Side-chain replacements in a minibinder against a NUDIX hydrolase

A histidine, able both to stack against side chains and to hydrogen-bond with them, stood out among the largely nonpolar strand residues at this site on a NUDIX hydrolase from Nitrobacteraceae. All structures and binding effects were computed with a model, and none was measured.

Target sequence, possibly one domain of the protein: MARDIIMAAGGIVVQRGETPLFAVVCLRKRGDWVLPKGKLDNGETPRDAAEREVLEETGHAASVHDYLGALAYPLGERTKVVHFWHMEAAPAPSRKLMKDISEVAWLPFDAALARLTRSHEHAFLAQVGPMALAAARAAPVVDGEPVRPIAVGPVSVRRDTGFFAKIRNWLNG

Starting binder, 72 residues: MSKETTEEIIEEIEEVLSELVAKSAGVVIFPADKDNPDNFIEGIVPGDEDDPNSESYDELVKKLQKIIKKLQ

A model of the two together, with the target as the first chain:
């Protein structure tokens, strides 16, 4: 009856600007580039965990905005569920990175997508990143904005091709 | 309690996603897109729906669509 869920939370973290920049972080152990996230501490809400993990893993304080969704997948006999919020980071860091993080990169959306090592995080960011971009562009307006992401609609996967096979092989490897 | 808290809504999402992962053994991507509540990406191959005590794939997806509306 009880579900074995590993709960984690993180952020789709954006620095505002003429070209909004997304945070991706490099894990020291294997050199993987991932979205900033981590497991909840005792008594912590997922939202509070997202705020804490982003500060720890990027070194930047960030305000938490809209909930963007979740990424869920099997991990052994358990299910990992990672909740993500749109977060806006201060442009300058306010603390050192955790020892488990070797590097943080702030990249335009397409570059952040390309940097992510894990295909399920790439797919997740492709889906929710436009929601964060829309939110990040709502306030400041400058005529002739030079960088504009190609209008990406939500991605619908009703295909019979190998997307699921890629994800399955990646999870098994 | 007169209204669901954010924490209660998040727990509902976790339960539905856990059931979807269990049915497919695959990756589930849930974008909470208020403007497009029908637009889910599913890295899932729906399983056999013969279990009468288990919610169907369609019922679980409809739950997620309903939950998105609560996130306003």
């Amino acid at each position: 009856m009880a579900r074995d869920i590993i709960m984690a939370a993180g952020g789709i973290v954006v620095q505002r600007g003429e070209t909004p920049l997304f945070a991706v972080v490099c894990l020291r152990k294997r050199g993987d580039w991932v979205l900033p996230k981590g497991k909840l501490d005792n008594g912590e809400t997922p939202r509070d965990a997202a705020e804490r993990e982003v500060l720890e893993e990027t070194g930047h304080a960030a305000s938490v905005h809209d909930y963007l969704g979740a990424l869920a997948y099997p991990l052994g006999e358990r299910t990992k569920v990672v909740h993500f919020w749109h977060m806006e980071a201060a442009p300058a860091p306010s603390r050192k990175l955790m020892k488990d993080i070797s590097e943080v990169a702030w990249l335009p959306f397409d570059a952040a997508l390309a940097r992510l090592t894990r295909s399920h995080e790439h797919a997740f960011l492709a889906q929710v990143g436009p929601m964060a971009l829309a939110a990040a562009r709502a306030a400041p307006v400058v005529d002739g904005e030079p960088v504009r992401p190609i209008a990406v609609g939500p991605v619908s996967v009703r295909r019979d091709t190998g997307f699921f096979a890629k994800i399955r092989n990646w999870l098994n490897g | 309690m007169s209204k669901e808290t954010t924490e209660e809504i998040i727990e509902e999402i976790e339960e539905v996603l856990s059931e979807l992962v269990a049915k497919s053994a695959g990756v589930v991507i849930f974008p909470a897109d208020k403007d497009n509540p029908d637009n889910f990406i599913e890295g899932i191959v729906p399983g056999d729906e013969d279990d009468p005590n288990s919610e169907s794939y369609d019922e679980l997806v409809k739950k997620l669509q309903k939950i998105i509306k609560k996130l306003q």

The binder's first helix lay across that histidine, target H83, while its first strand paired with the backbone of target L68, A70 and A72. In each round, a script made replacements in the reference, meaning the best design up to that point.

Round 1 made E15->K in the first helix, where the glutamate had only grazed target R3. Computed binding went down. The lysine found no lasting partner, and swapping a negative charge for a positive one near an arginine was probably unfavorable.

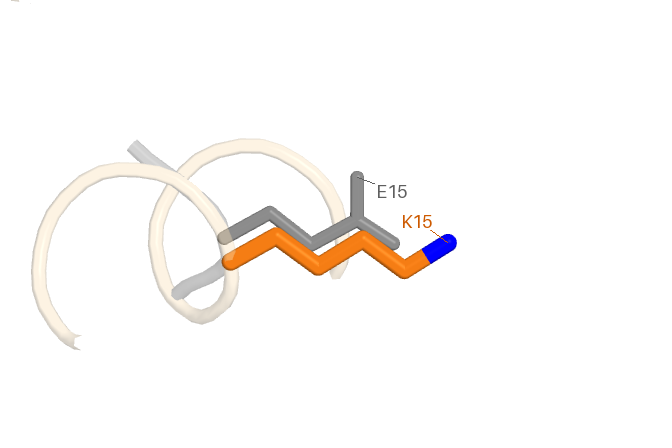
E15->K, with the old side chain gray and the new one orange; target residues, blue in close-ups, were too distant to draw here. Only one of the repeated predictions is pictured each time, with dashes for its possible hydrogen bonds; the description keeps to bonds found in a majority of the models.

Round 2 tried V45->F in the second strand, at a valine with no stable hold on the target. Computed binding stayed about level, and the valine was retained. The phenylalanine reached target S119, H120, A123 and P149, but the binder shifted and its A32 lost the backbone bond to target L68, so gains and losses may have cancelled.

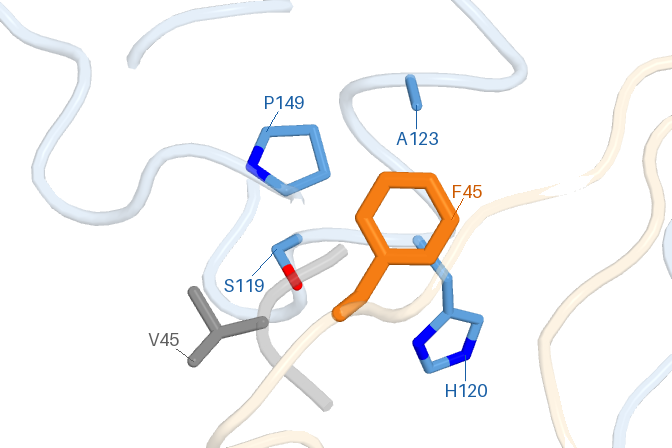
V45->F beside target S119, H120, A123 and P149.

In round 3, V28->Y changed a first-strand residue whose backbone bonded to target A72. The variant underperformed in silico and could not be placed reliably. Valine favors strand geometry, and the bulkier tyrosine may have disturbed the pairing.

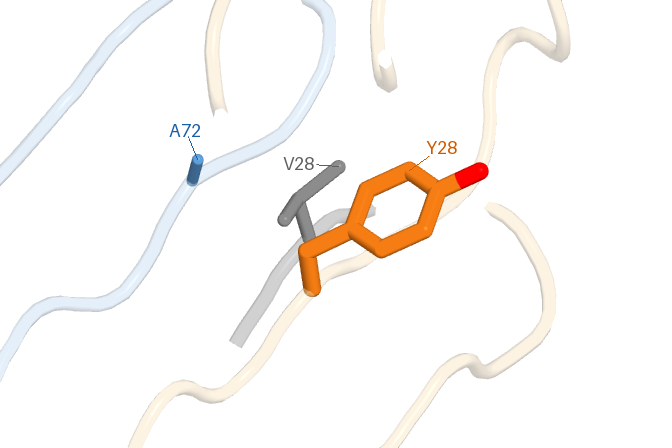
V28->Y with target A72.

Round 4 introduced V21->G in the first helix, where the valine nestled among target A72, Y73, P74 and T79. Computed binding fell sharply, leaving the binder's position uncertain. Glycine presumably left this patch unfilled and may also have loosened the helix.

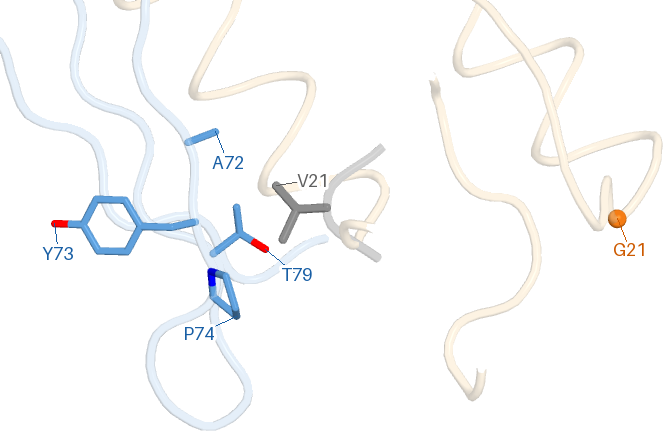
V21->G with target A72, Y73, P74 and T79.

Round 5 made P31->R in the first strand, at a proline that lightly brushed target L68, Q127 and V128. The modelled interface improved, and the variant became the reference. In a shifted pose, the arginine hydrogen-bonded to target Q127 and lay against V128 and M131. Its long aliphatic stem and polar tip apparently suited this mixed surface.

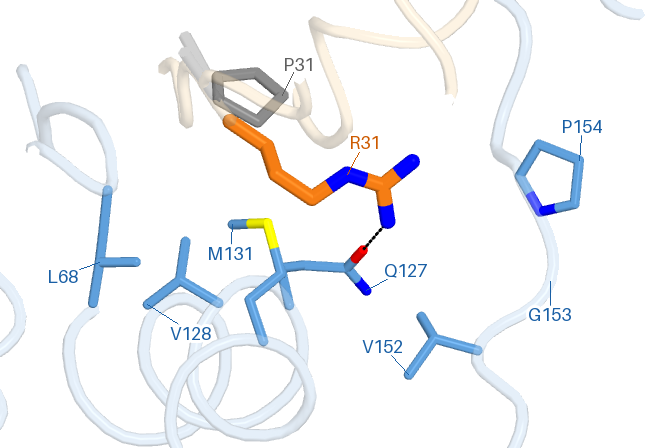
P31->R among target residues including L68, Q127, V128 and M131.

Round 6 combined E42->V/D51->L. The second-strand glutamate had rested on target Q127, while the loop aspartate had no regular partner. The pair outperformed the reference in silico, and both were carried forward. The binder moved, and its V42 packed against target V155 and V157 and made backbone bonds to S156 and R158. Binder L51 made no consistent contact. The new strand pairing was a plausible cause, although neither replacement was tested alone.

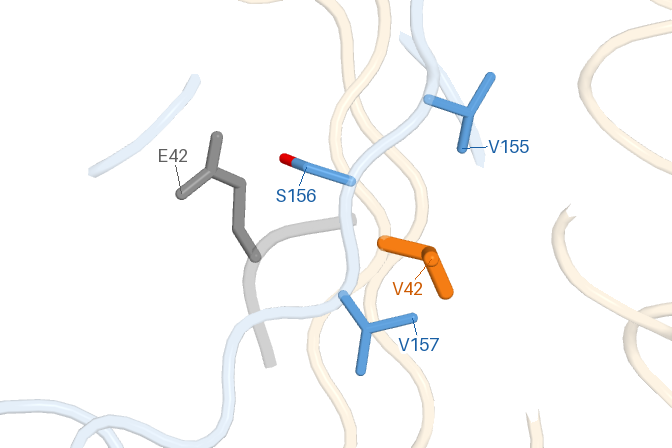
E42->V alongside target V155, S156 and V157.

Round 7 tested G26->R/F30->G. The loop glycine had skimmed target A72, Y73, P74 and L171, and the first-strand phenylalanine had a backbone bond to target A70. Computed binding dropped. In the altered pose, the arginine met target Y73, the new glycine bonded to target Q127, and binder V28 lost its bond to target A72. The strand seemed to have slipped, and either replacement could have been responsible.

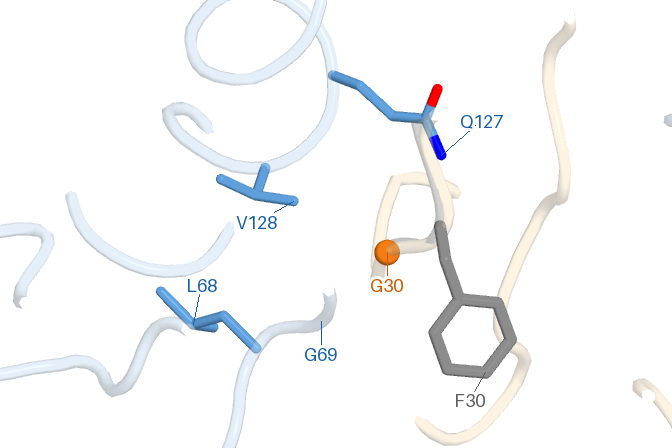
F30->G near target L68, G69, Q127 and V128.

In round 8, E14->H replaced a first-helix glutamate that touched target M7, V81 and H83 and hydrogen-bonded to the last. The variant performed much like the reference in silico and was not adopted. The new histidine kept the bond to target H83 and contacted I5, M7 and V81, suggesting that the position did not need a negative charge.

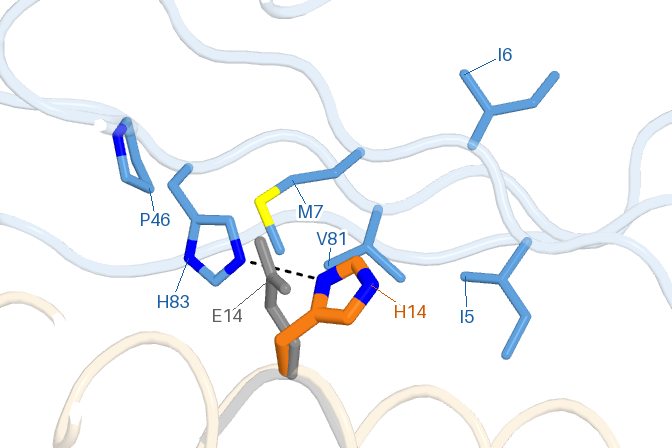
E14->H facing target I5, M7, V81 and H83.

Round 9 put S18->W into the first helix, where the serine sat against target I5. The modelled interface deteriorated badly. Tryptophan reached target R3, I5 and T79, but the pose changed, separating binder V27 from target I167 and L171, and binder I29 from target L71. The large ring probably gained its local contacts by displacing the strand.

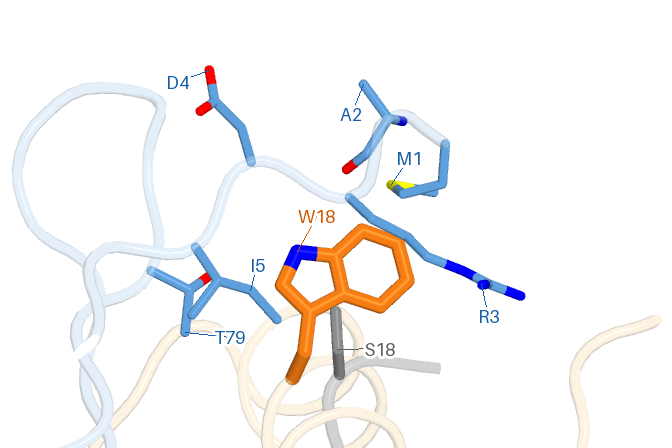
S18->W with nearby target residues including R3, I5 and T79.

Round 10 made F30->Q alone, at the residue paired with target A70. This variant underperformed by a wide margin in silico, and no dependable pose emerged. Glutamine can make the same backbone bond, so the loss suggested a role for the aromatic side chain, perhaps in holding the strand in shape.

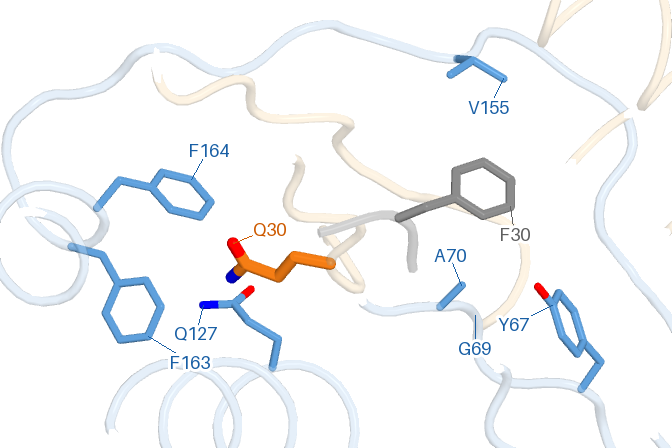
F30->Q amid target residues including Y67, G69, A70 and F164.

Round 11 paired F30->K/R31->L. The phenylalanine had bonded through its backbone to target A70, and the arginine had engaged target Q127 and V128 while sitting near the like-charged R158. Computed binding went down steeply, with no trustworthy placement of the binder. Losing the ring, the arginine's hydrogen bond or both may have outweighed any relief of repulsion.

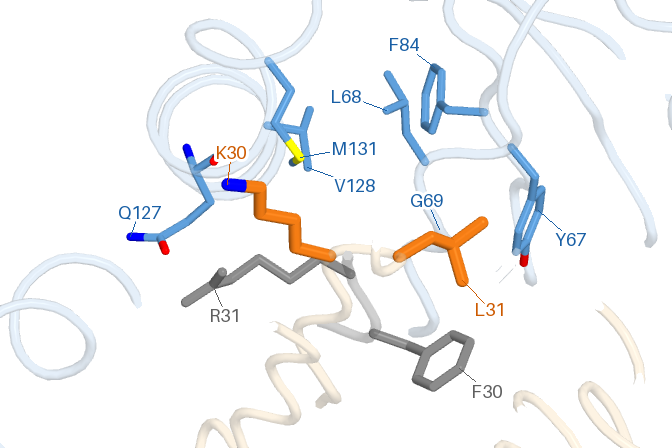
F30->K/R31->L with target Y67, L68, Q127, V128 and M131.

Round 12 brought V28->Y/Q72->E, changing the strand partner of target A72 and the binder's last residue, which leaned on target V152. The modelled interface deteriorated severely, and its geometry was unresolved. The tyrosine was suspect after round 3, but with a different reference and an added glutamate, its share could not be separated out.

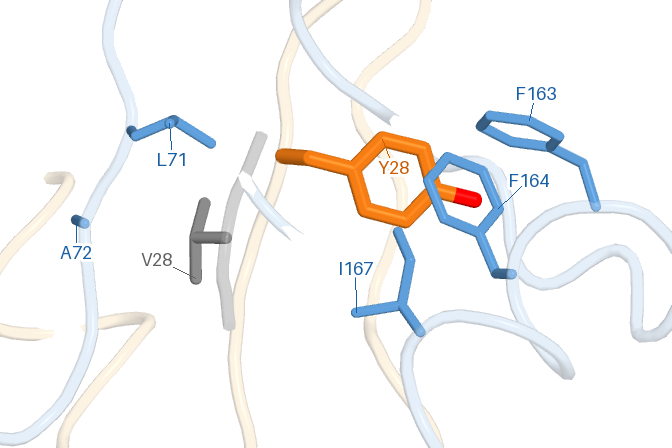
V28->Y near target L71, A72, F163, F164 and I167.

In round 13, V21->H altered the helix valine cradled by target A72, Y73, P74 and T79. Computed binding dropped far below that of the reference, and the model settled on no clear arrangement. Since both glycine and the larger, more polar histidine had fared poorly, the patch appeared to prefer a compact hydrophobic side chain.

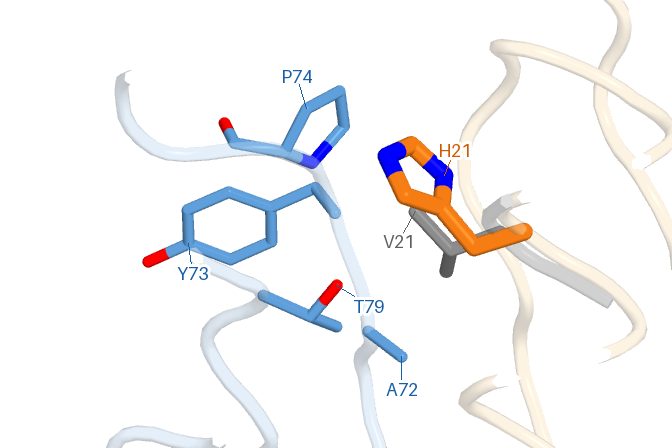
V21->H against target A72, Y73, P74 and T79.

Round 14 tried S18->A at the serine touching target I5. Computed binding was essentially unchanged, so the serine stayed. Alanine contacted target I5 and T79. Taken with the tryptophan result, this suggested that small size mattered more here than the hydroxyl.

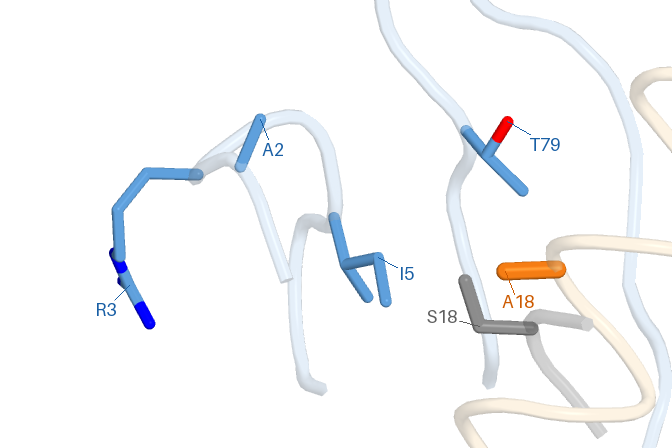
S18->A beside target A2, R3, I5 and T79.

Round 15 combined E19->S/G26->K. The helix glutamate, salt-bridged to target R3 at the start, no longer had a steady partner, and the glycine lay at the fringe of target A72, Y73, P74 and L171. In silico, the pair underperformed heavily. The serine stayed unengaged and the lysine touched target L171, while binder K34 and D38 lost hold of target P130 and A151, respectively. These modest changes did not explain so large a drop, though the loop may have needed glycine's flexibility.

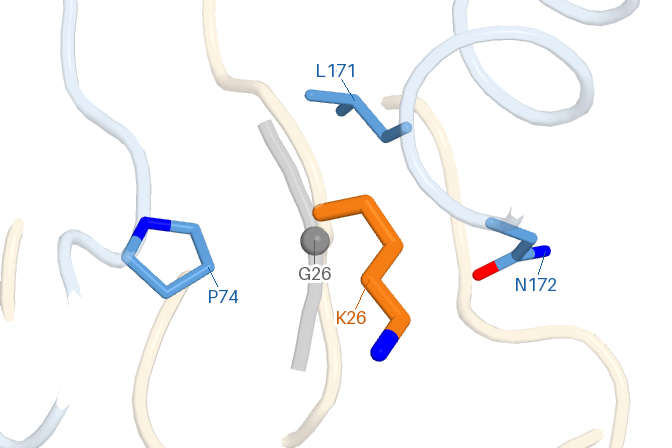
G26->K with target P74, L171 and N172.

Round 16 made E14->S, at the glutamate that lay on target M7 and V81 and bonded to H83. Computed binding went up, and the replacement was kept. Serine preserved the hydrogen bond and the contact with target V81. Binder E7 gained target P46 and binder I13 gained target H83, although binder Q65 let go of target P154 and V155. The shorter side chain may have let the helix settle more snugly than glutamate or histidine had.

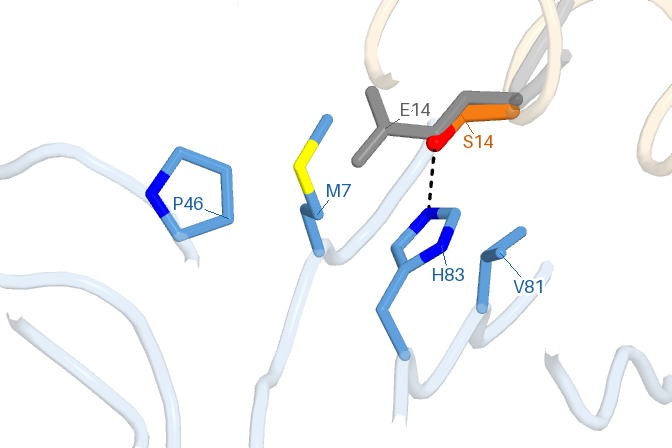
E14->S with target M7, P46, V81 and H83.

The best design carried E14->S/P31->R/E42->V/D51->L. It far outperformed the starting binder in silico, with a confidently predicted interface.

Final sequence: MSKETTEEIIEEISEVLSELVAKSAGVVIFRADKDNPDNFIVGIVPGDEDLPNSESYDELVKKLQKIIKKLQ

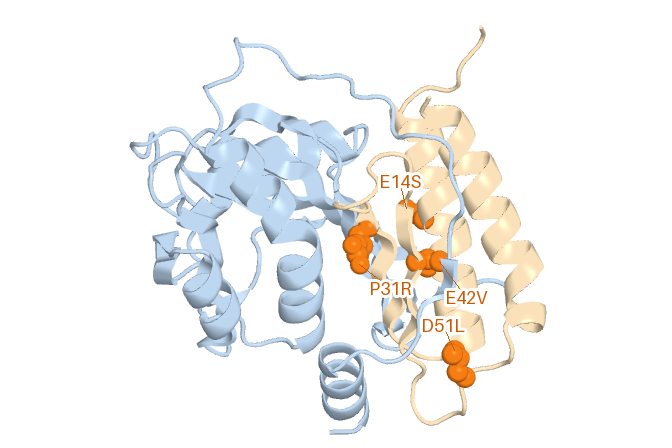
The final complex, with the target pale blue, the binder pale orange and the replaced side chains as orange spheres.

Overall, the predictions favored a binder that laid a helix over target H83 and paired strands with two stretches of target backbone. Along the helix, they favored hydrophobic I10 and I13, a short hydrogen-bonding residue at 14, a small one at 18 and a compact valine at 21. In the first strand, binder V28, F30 and A32 supplied the backbone pairing, V27 and I29 supplied nonpolar packing, and a long, polar-tipped residue at 31 reached target Q127. In the second strand, valine at 42, introduced together with L51, fitted against target V155 and V157.

The predictions argued against tryptophan at binder position 18, glycine or histidine at 21, tyrosine at 28, loss of the phenylalanine at 30, and lysine at 15 near target R3. Basic residues at 26 also looked unfavorable, though they were only tried alongside other replacements.